Interviewer: A tryptophan sits on a strand in the middle of this site, on a thioredoxin-like domain-containing protein from Actinomycetes.

The target sequence is: MIETSNQYSGQDHTGQKTVRVRASELIGRSWLNTGEKSLDLQALRGKIVILDFWTLCCINCLHVLDELRPLEEEFSDVLVTVGVHSPKFEHEADPVALAAAVDRYDIKHPVLDDPELTTWQAYTARAWPTLVVIDPEGYIMAHLSGEGHVQGLTSLVRELVAEHEEKGTLHRGDGPYVPRP

The starting binder, a nanobody, is: ELQLVESGGGLVQAGGSLTVSCAASGRTSGIYGMGWSRQAPGKERELVAGIDRDGKTYYADSVKGRFTISRDNAKNTLYLQMNSLKPEDTAMYYCAAVRGTPSGNGYIVRKLYWGQGTQVTVSG

Predicted starting complex, target first:
Amino acid sequence: MIETSNQYSGQDHTGQKTVRVRASELIGRSWLNTGEKSLDLQALRGKIVILDFWTLCCINCLHVLDELRPLEEEFSDVLVTVGVHSPKFEHEADPVALAAAVDRYDIKHPVLDDPELTTWQAYTARAWPTLVVIDPEGYIMAHLSGEGHVQGLTSLVRELVAEHEEKGTLHRGDGPYVPRP
Amino acid sequence: ELQLVESGGGLVQAGGSLTVSCAASGRTSGIYGMGWSRQAPGKERELVAGIDRDGKTYYADSVKGRFTISRDNAKNTLYLQMNSLKPEDTAMYYCAAVRGTPSGNGYIVRKLYWGQGTQVTVSG
């Protein structure tokens, strides 16, 4: 009997069993930069997703926002970045403060407002920033803390594009949301 | 369009108190949160206090315990009561509002609006 709802058994090239972790749903108070609709994992199926867990007063988080921009541009037809705003201090949970930060830092990708740290906890984030990569089938492929991961993320995204294009699970094209102008 | 107009700024001595107000008019439906920011000469704008649609309040550490945000929904007016003022509180104070629409159990944020500001100057 399967004891966990978010895990599957699989095998690597050596025949050794591996465990894949199903991404948890994205839950929060509001969405920014999605146009007419909120996002969920069903809408994101077929895309590579990077969750960027950040908070608006975090210098290292702001560095990661900038580090991700070239990656977002290079893979714009297959990659969706979702900022998950995860307050460290009480005042960062202010909805006006988040909206102002998104404007100030020219964040174009979707942002989930997570003032109760619901999504943060579901993804076991423990530090700001934390990056999580979700493949086109909805499984977690990476969980990284800190800045400076862009080179490794680029390599992983390229591998996922090749793999999921061959499998037929990658959906190229415009994202499931209306981009911020 | 939603319009925000601040008033009540002025010159006050250190240790004194002042209330600034923000009148919201025009398209006021869907306001999801309101707040106050400030910008001193040569500095970046910083958020100092906020209030959401459920009445929960938020304060920057630099003003917590000294400033109180409140609103009068009947008048569509936001207030910031500033006590124990310091020269460091000298700034242009801007009212802000974010409008959103419901989606599921949450909101989709539509637009952030700013007022033109009211000057607060703390001497001494």
């Amino acid at each position: 009997m399967i004891e966990t709802s978010n895990q599957y058994s699989g095998q690597d090239h050596t025949g050794q069993k591996t465990v894949r972790v199903r991404a948890s749903e994205l839950i929060g108070r509001s969405w920014l930069n999605t146009g007419e609709k909120s996002l969920d994992l069903q809408a994101l199926r077929g895309k590579i997703v990077i969750l960027d867990f950040w908070t608006l007063c975090c210098i290292n988080c702001l560095h990661v926002l900038d580090e991700l921009r070239p990656l977002e541009e290079e893979f714009s037809d297959v990659l969706v970045t979702v900022g998950v705003h995860s307050p460290k201090f009480e005042h960062e949970a202010d909805p006006v403060a988040l909206a102002a930060a998104v404007d100030r830092y020219d964040i174009k990708h979707p942002v989930l407002d997570d003032p109760e740290l619901t999504t943060w906890q579901a993804y076991t984030a423990r530090a700001w920033p934390t990056l999580v990569v979700i493949d086109p089938e909805g499984y977690i492929m990476a969980h990284l803390s800190g800045e400076g991961h862009v080179q490794g993320l680029t390599s992983l995204v390229r591998e996922l594009v090749a793999e999921h294009e061959e499998k037929g699970t990658l959906h190229r094209g415009d994202g499931p949301y209306v981009p911020r102008p | 369009e939603l319009q925000l107009v601040e008033s009540g700024g002025g010159l006050v001595q250190a240790g004194g108190s002042l209330t600034v107000s923000c009148a919201a008019s025009g398209r006021t439906s869907g306001i999801y949160g309101m707040g106050w920011s400030r910008q001193a000469p040569g500095k970046e704008r910083e958020l100092v206090a906020g209030i959401d649609r459920d009445g929960k309040t938020y304060y920057a550490d630099s003003v917590k315990g000294r400033f109180t945000i409140s609103r009068d929904n009947a008048k569509n007016t936001l207030y910031l009561q500033m006590n124990s003022l310091k020269p460091e509180d000298t700034a242009m104070y801007y009212c802000a509002a974010v409008r959103g629409t419901p989606s599921g159990n949450g909101y989709i944020v539509r637009k952030l609006y700013w007022g033109q500001g009211t000057q607060v100057t703390v001497s001494g």

How do they meet?

Designer: All structures and outcomes here are computed predictions, untested by experiment. Numbering runs sequentially along each chain, without an antibody scheme.

That tryptophan is target W31. In the binder's CDR3 loop, Y107 and V109 form backbone hydrogen bonds with its strand. Binder Y32, D52, Y58 and V98 gather around target P95 on a nearby helix, and framework E44 makes a salt bridge with target R104.

Interviewer: What does Y32N/L112I do to the binder?

Designer: Computed binding goes down sharply. Originally, Y32 in CDR1 hydrogen-bonds to target R29 and lies against R29, S30 and P95, while L112 in CDR3 rests on target A99 and A100. The variant cannot be placed reliably, so neither substitution can be singled out.

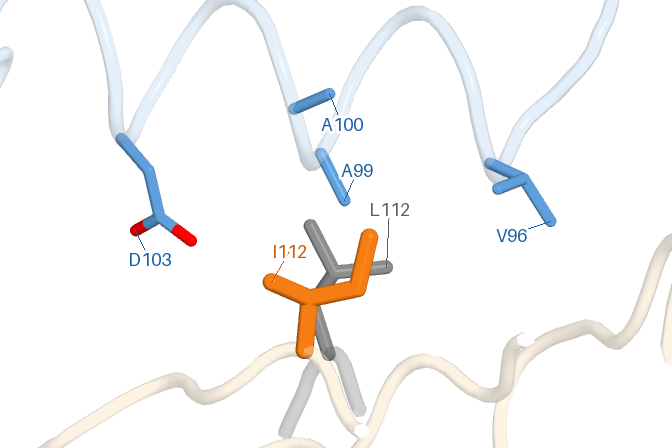
L112I is shown near target V96, A99, A100 and D103, with the old side chain gray, the new one orange and target residues blue. Each close-up shows one of several predicted models, with close polar atoms joined by dashes; only those that persist from model to model count as bonds in the text.

Interviewer: And Y32D alone?

Designer: It also sends computed binding far down. Aspartate only grazes target P95, the binder shifts, and binder Y107 loses its backbone bond to target R29. Despite new contacts elsewhere, a short, charged side chain seems unable to replace the ring's broad surface.

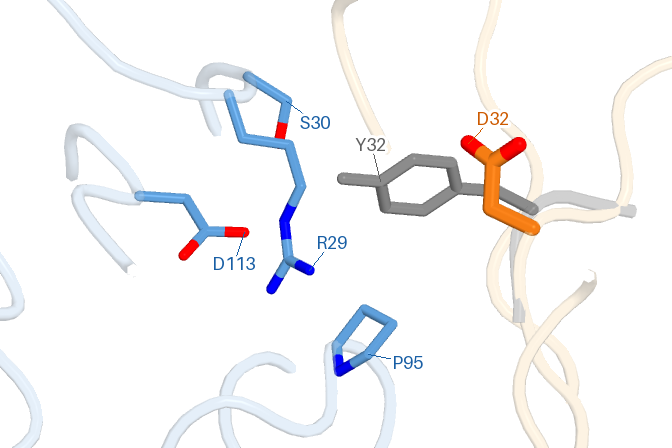
Y32D is shown with target R29, S30, P95 and D113.

Interviewer: How does Y59M/L112I fare?

Designer: Computed binding drops steeply, and the contacts don't explain why. Binder position 59, in CDR2, just brushes target H91 either way, and isoleucine still meets target A99 and A100.

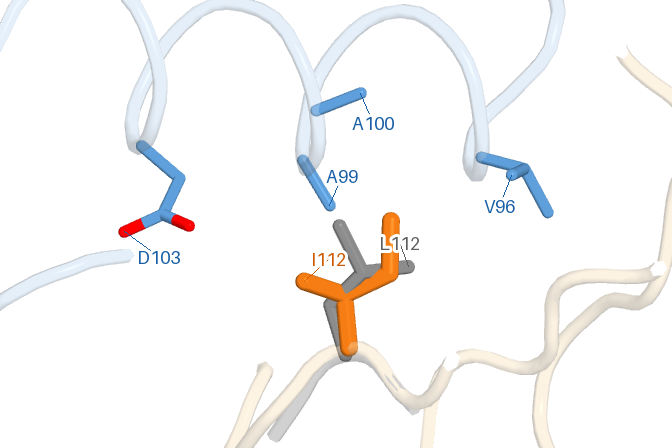
L112I appears beside target V96, A99, A100 and D103.

Interviewer: What about T101R/Y107F, both in CDR3?

Designer: Computed binding goes up, making this the best design so far. Threonine has no lasting target contact, whereas the long, positive arginine forms a salt bridge with target E36 and hydrogen-bonds to its backbone. Phenylalanine keeps tyrosine's backbone bonds to target R29 and W31 and its contact with S30. Binder D52 also gains a salt bridge to target R29, while binder R110 loses a bond to target G35. Arginine plausibly contributes, but its effect isn't isolated.

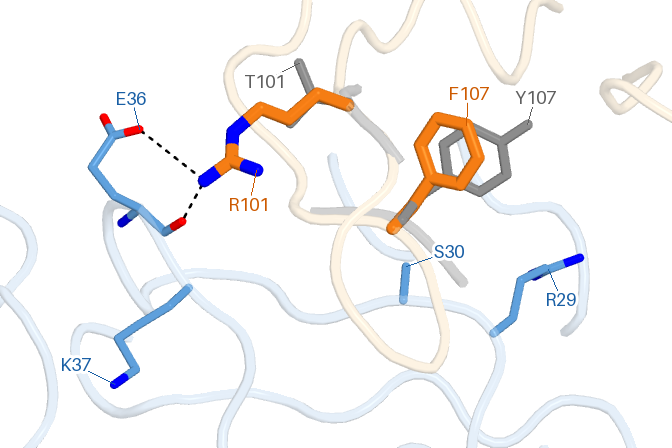
T101R/Y107F is shown with target R29, S30, E36 and K37.

Interviewer: With those carried forward, what does F107T/I108W do?

Designer: It takes computed binding a long way down, leaving no dependable placement. The ring over target S30 is gone, and binder I108, which lies against target K37 and S38, becomes much bulkier. Either change might disturb the strand pairing.

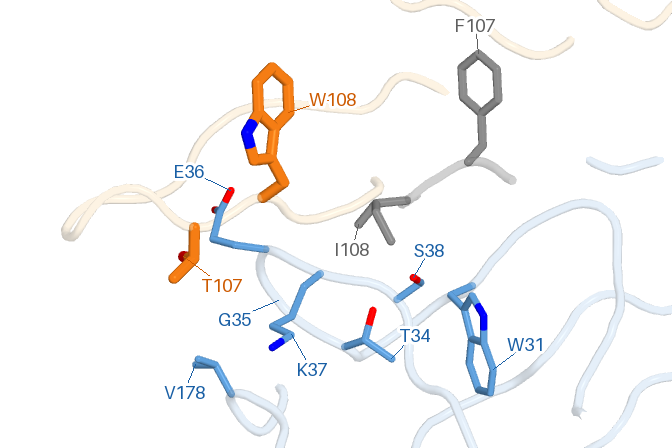
F107T/I108W is laid onto the earlier design's pose, near target W31, E36, K37 and S38.

Interviewer: And G33S/I108F?

Designer: Again computed binding falls heavily, and the bound arrangement is uncertain. G33 in CDR1 skims target P95 and V96, so serine may crowd them, or phenylalanine may fit target K37 and S38 less well than isoleucine.

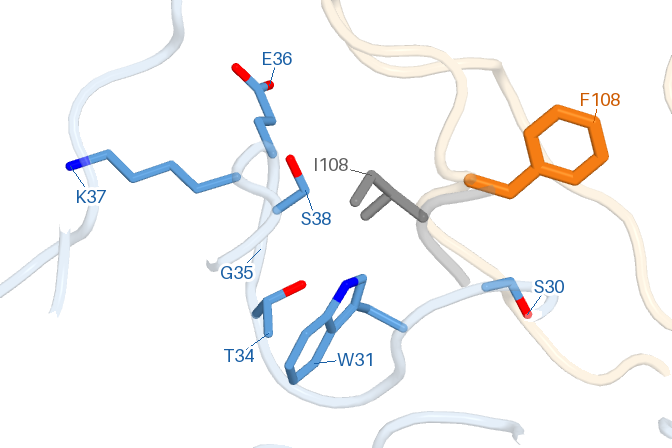
I108F is shown with target residues including W31, K37 and S38.

Interviewer: What happens with D52A, in CDR2?

Designer: Computed binding goes down sharply. Alanine still touches target P95 but cannot keep the salt bridge to target R29, and some CDR3 packing disappears too. A new bridge from binder K56 to target E116 doesn't compensate, suggesting that a negative charge beside target R29 matters.

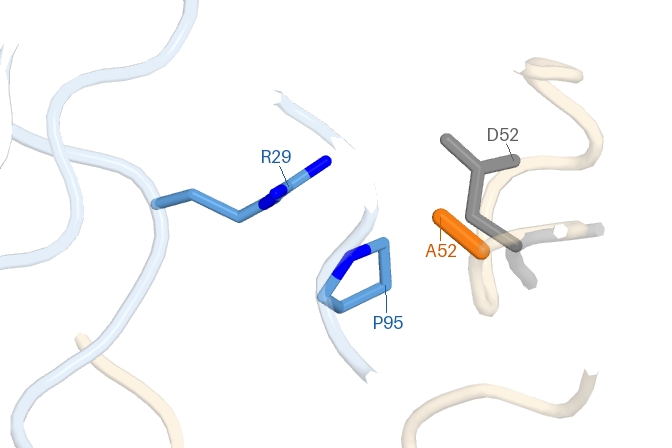
D52A appears with target R29 and P95.

Interviewer: How about S103R/F107K?

Designer: The result is a large drop in computed binding, with no trustworthy structure. Beforehand, binder S103 scarcely reaches target S38, and binder F107 covers target S30. Losing the ring could be responsible, as could adding positive charge near target R29 and K37.

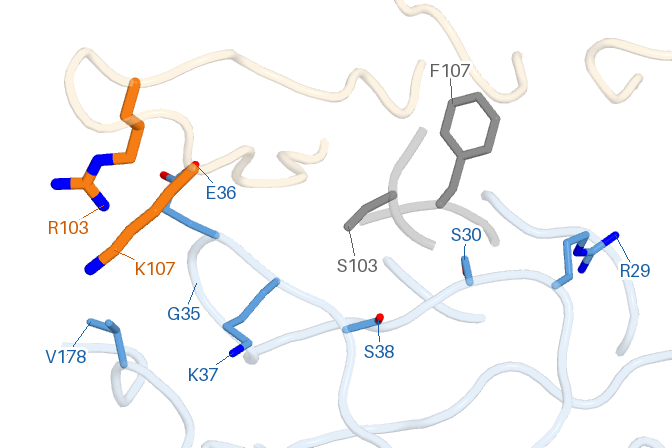
S103R/F107K is laid onto the earlier design's pose, near target R29, S30, K37 and S38.

Interviewer: What does F107W/R110E give?

Designer: Computed binding goes up, and this becomes the best design so far. Tryptophan preserves the backbone bonds to target R29 and W31 and the packing against S30. Glutamate gives up arginine's salt bridge to target E36 and finds no steady partner, while binder Y32 loses a hydrogen bond to target S30 and binder I108 leaves target S38. These contacts don't account for the gain.

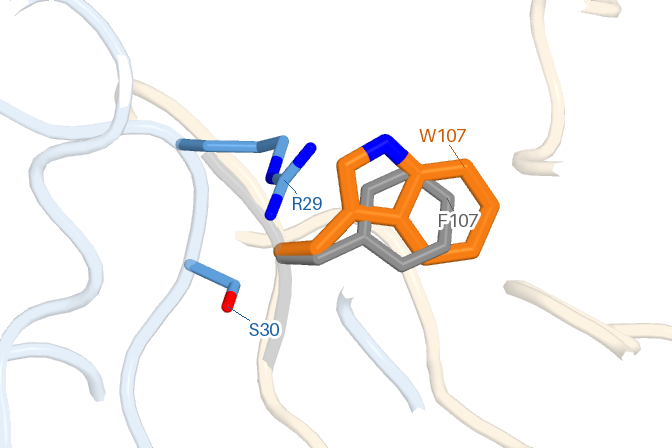
F107W is shown beside target R29 and S30.

Interviewer: Building on that, what about Y59H?

Designer: Computed binding stays about level, so the substitution isn't kept. Histidine, like tyrosine, hardly reaches target H91. That tolerance casts suspicion on L112I in the earlier Y59M/L112I variant, though methionine could behave differently.

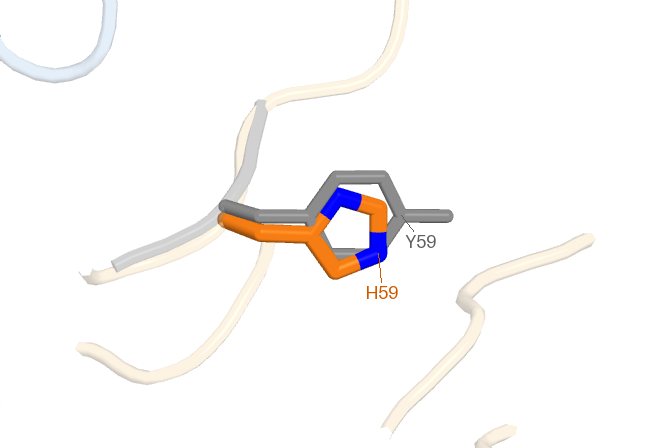
Y59H is shown with no target residue close enough to draw.

Interviewer: And A96W, at the base of CDR3?

Designer: Computed binding goes far down. Alanine makes only glancing contact with target V96, and the variant has no reliable placement. There may be no room for tryptophan, either at the interface or within the nanobody.

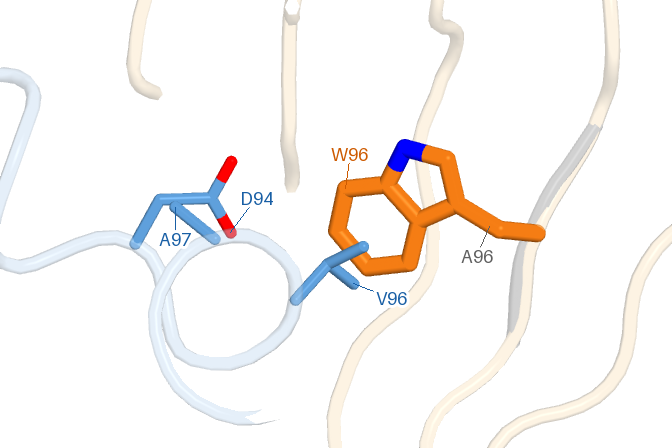
A96W is laid onto the earlier design's pose, near target D94, V96 and A97.

Interviewer: What does G106Q do, further along that loop?

Designer: It moves computed binding up and joins the best design so far. Glycine merely brushes target R29, whereas glutamine hydrogen-bonds to target W31 and the backbone of G28. Binder Y32 also regains its bond to target S30. An amide can both donate and accept hydrogen bonds, which probably suits this spot.

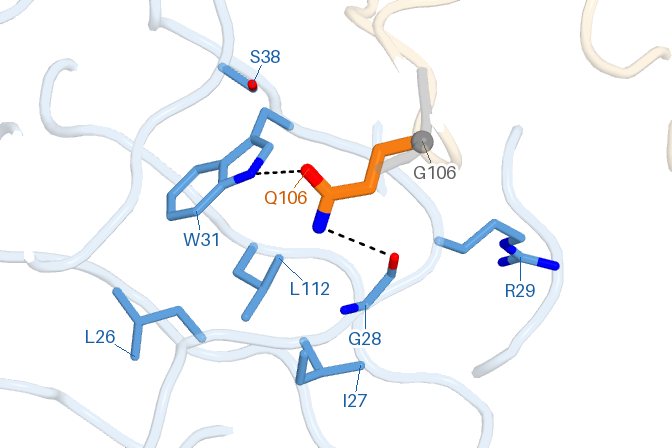
G106Q is shown among target residues including G28, R29, W31 and S38.

Interviewer: How does R101K/W107P compare?

Designer: Computed binding goes down. Lysine keeps the salt bridge to target E36 but loses arginine's packing and its bond to the backbone there. Proline still meets target S30 and W31 but, lacking a backbone NH, loses the bond to R29. Either loss may outweigh the new bonds from binder S103 to target E36 and S38.

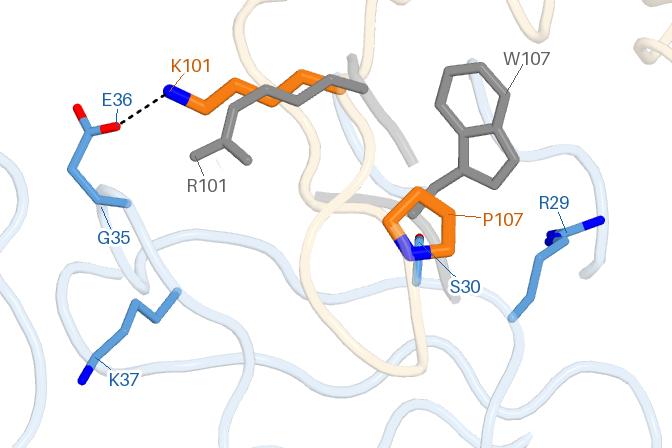
R101K/W107P appears with target R29, S30, G35, E36 and K37.

Interviewer: What about G33M?

Designer: Here computed binding declines. Methionine presses against target P95 and V96, which glycine only skims, but binder D52 loses both its contact with target P95 and its salt bridge to R29. The added bulk seems to displace a more useful neighbor.

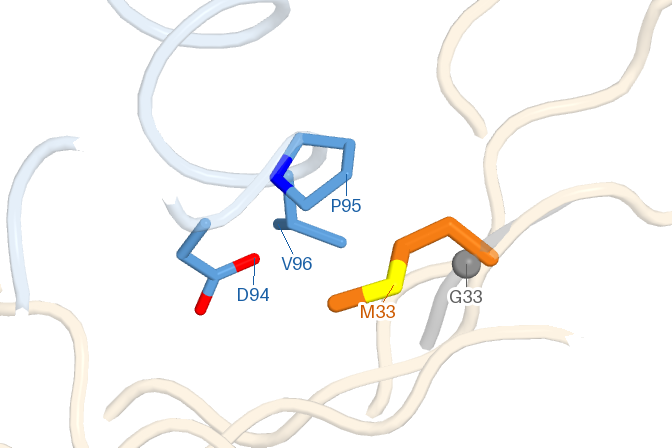
G33M is shown with target D94, P95 and V96.

Interviewer: And Q106H/W107Y?

Designer: Computed binding is essentially unchanged, so neither is kept. Histidine trades glutamine's hydrogen bonds for packing against target W31 and S38 and a bond to S38. Tyrosine makes the same contacts as tryptophan. The combination looks like a comparable way to cover the strand.

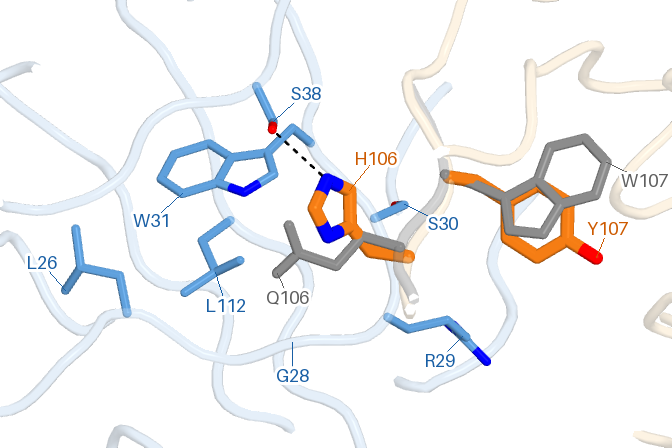
Q106H/W107Y is shown with target G28, R29, S30, W31 and S38.

Interviewer: Which design comes out best overall?

Designer: The one carrying T101R/G106Q/Y107W/R110E, whose computed binding is far above the start's.

Its sequence is: ELQLVESGGGLVQAGGSLTVSCAASGRTSGIYGMGWSRQAPGKERELVAGIDRDGKTYYADSVKGRFTISRDNAKNTLYLQMNSLKPEDTAMYYCAAVRGRPSGNQWIVEKLYWGQGTQVTVSG

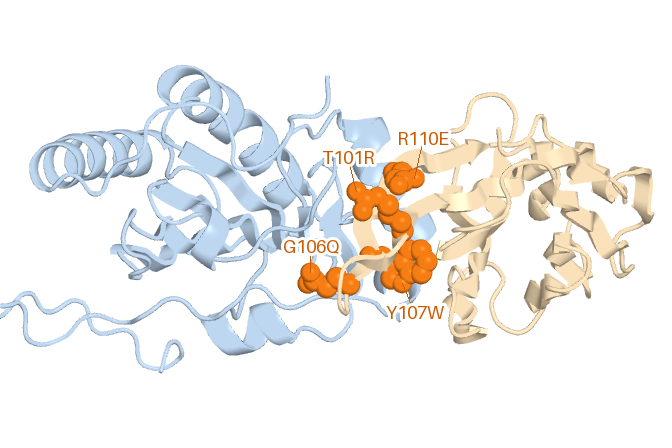
The whole final complex shows the target in pale blue and the binder in pale orange, with side chains that differ from the start as orange spheres.

Interviewer: What does this target want from a binder?

Designer: The predictions favor backbone pairing between binder positions 107 and 109 and the target strand bearing R29 and W31, with an aromatic ring at 107. Around target R29 and P95, they favor binder Y32 and a negative D52. They also favor a hydrogen-bonding side chain such as glutamine at binder position 106, and probably arginine at 101 facing target E36. Binder Y58 and L112 supply packing along the helical surface, and binder E44 pairs with target R104, though no variant isolates their contributions.

They disfavor shrinking binder Y32 to a short polar residue, removing the charge at 52, or adding bulk at 33 or 96. Nonaromatic residues at 107, aromatic ones at 108 and isoleucine at 112 also look risky, although that evidence comes only from paired substitutions.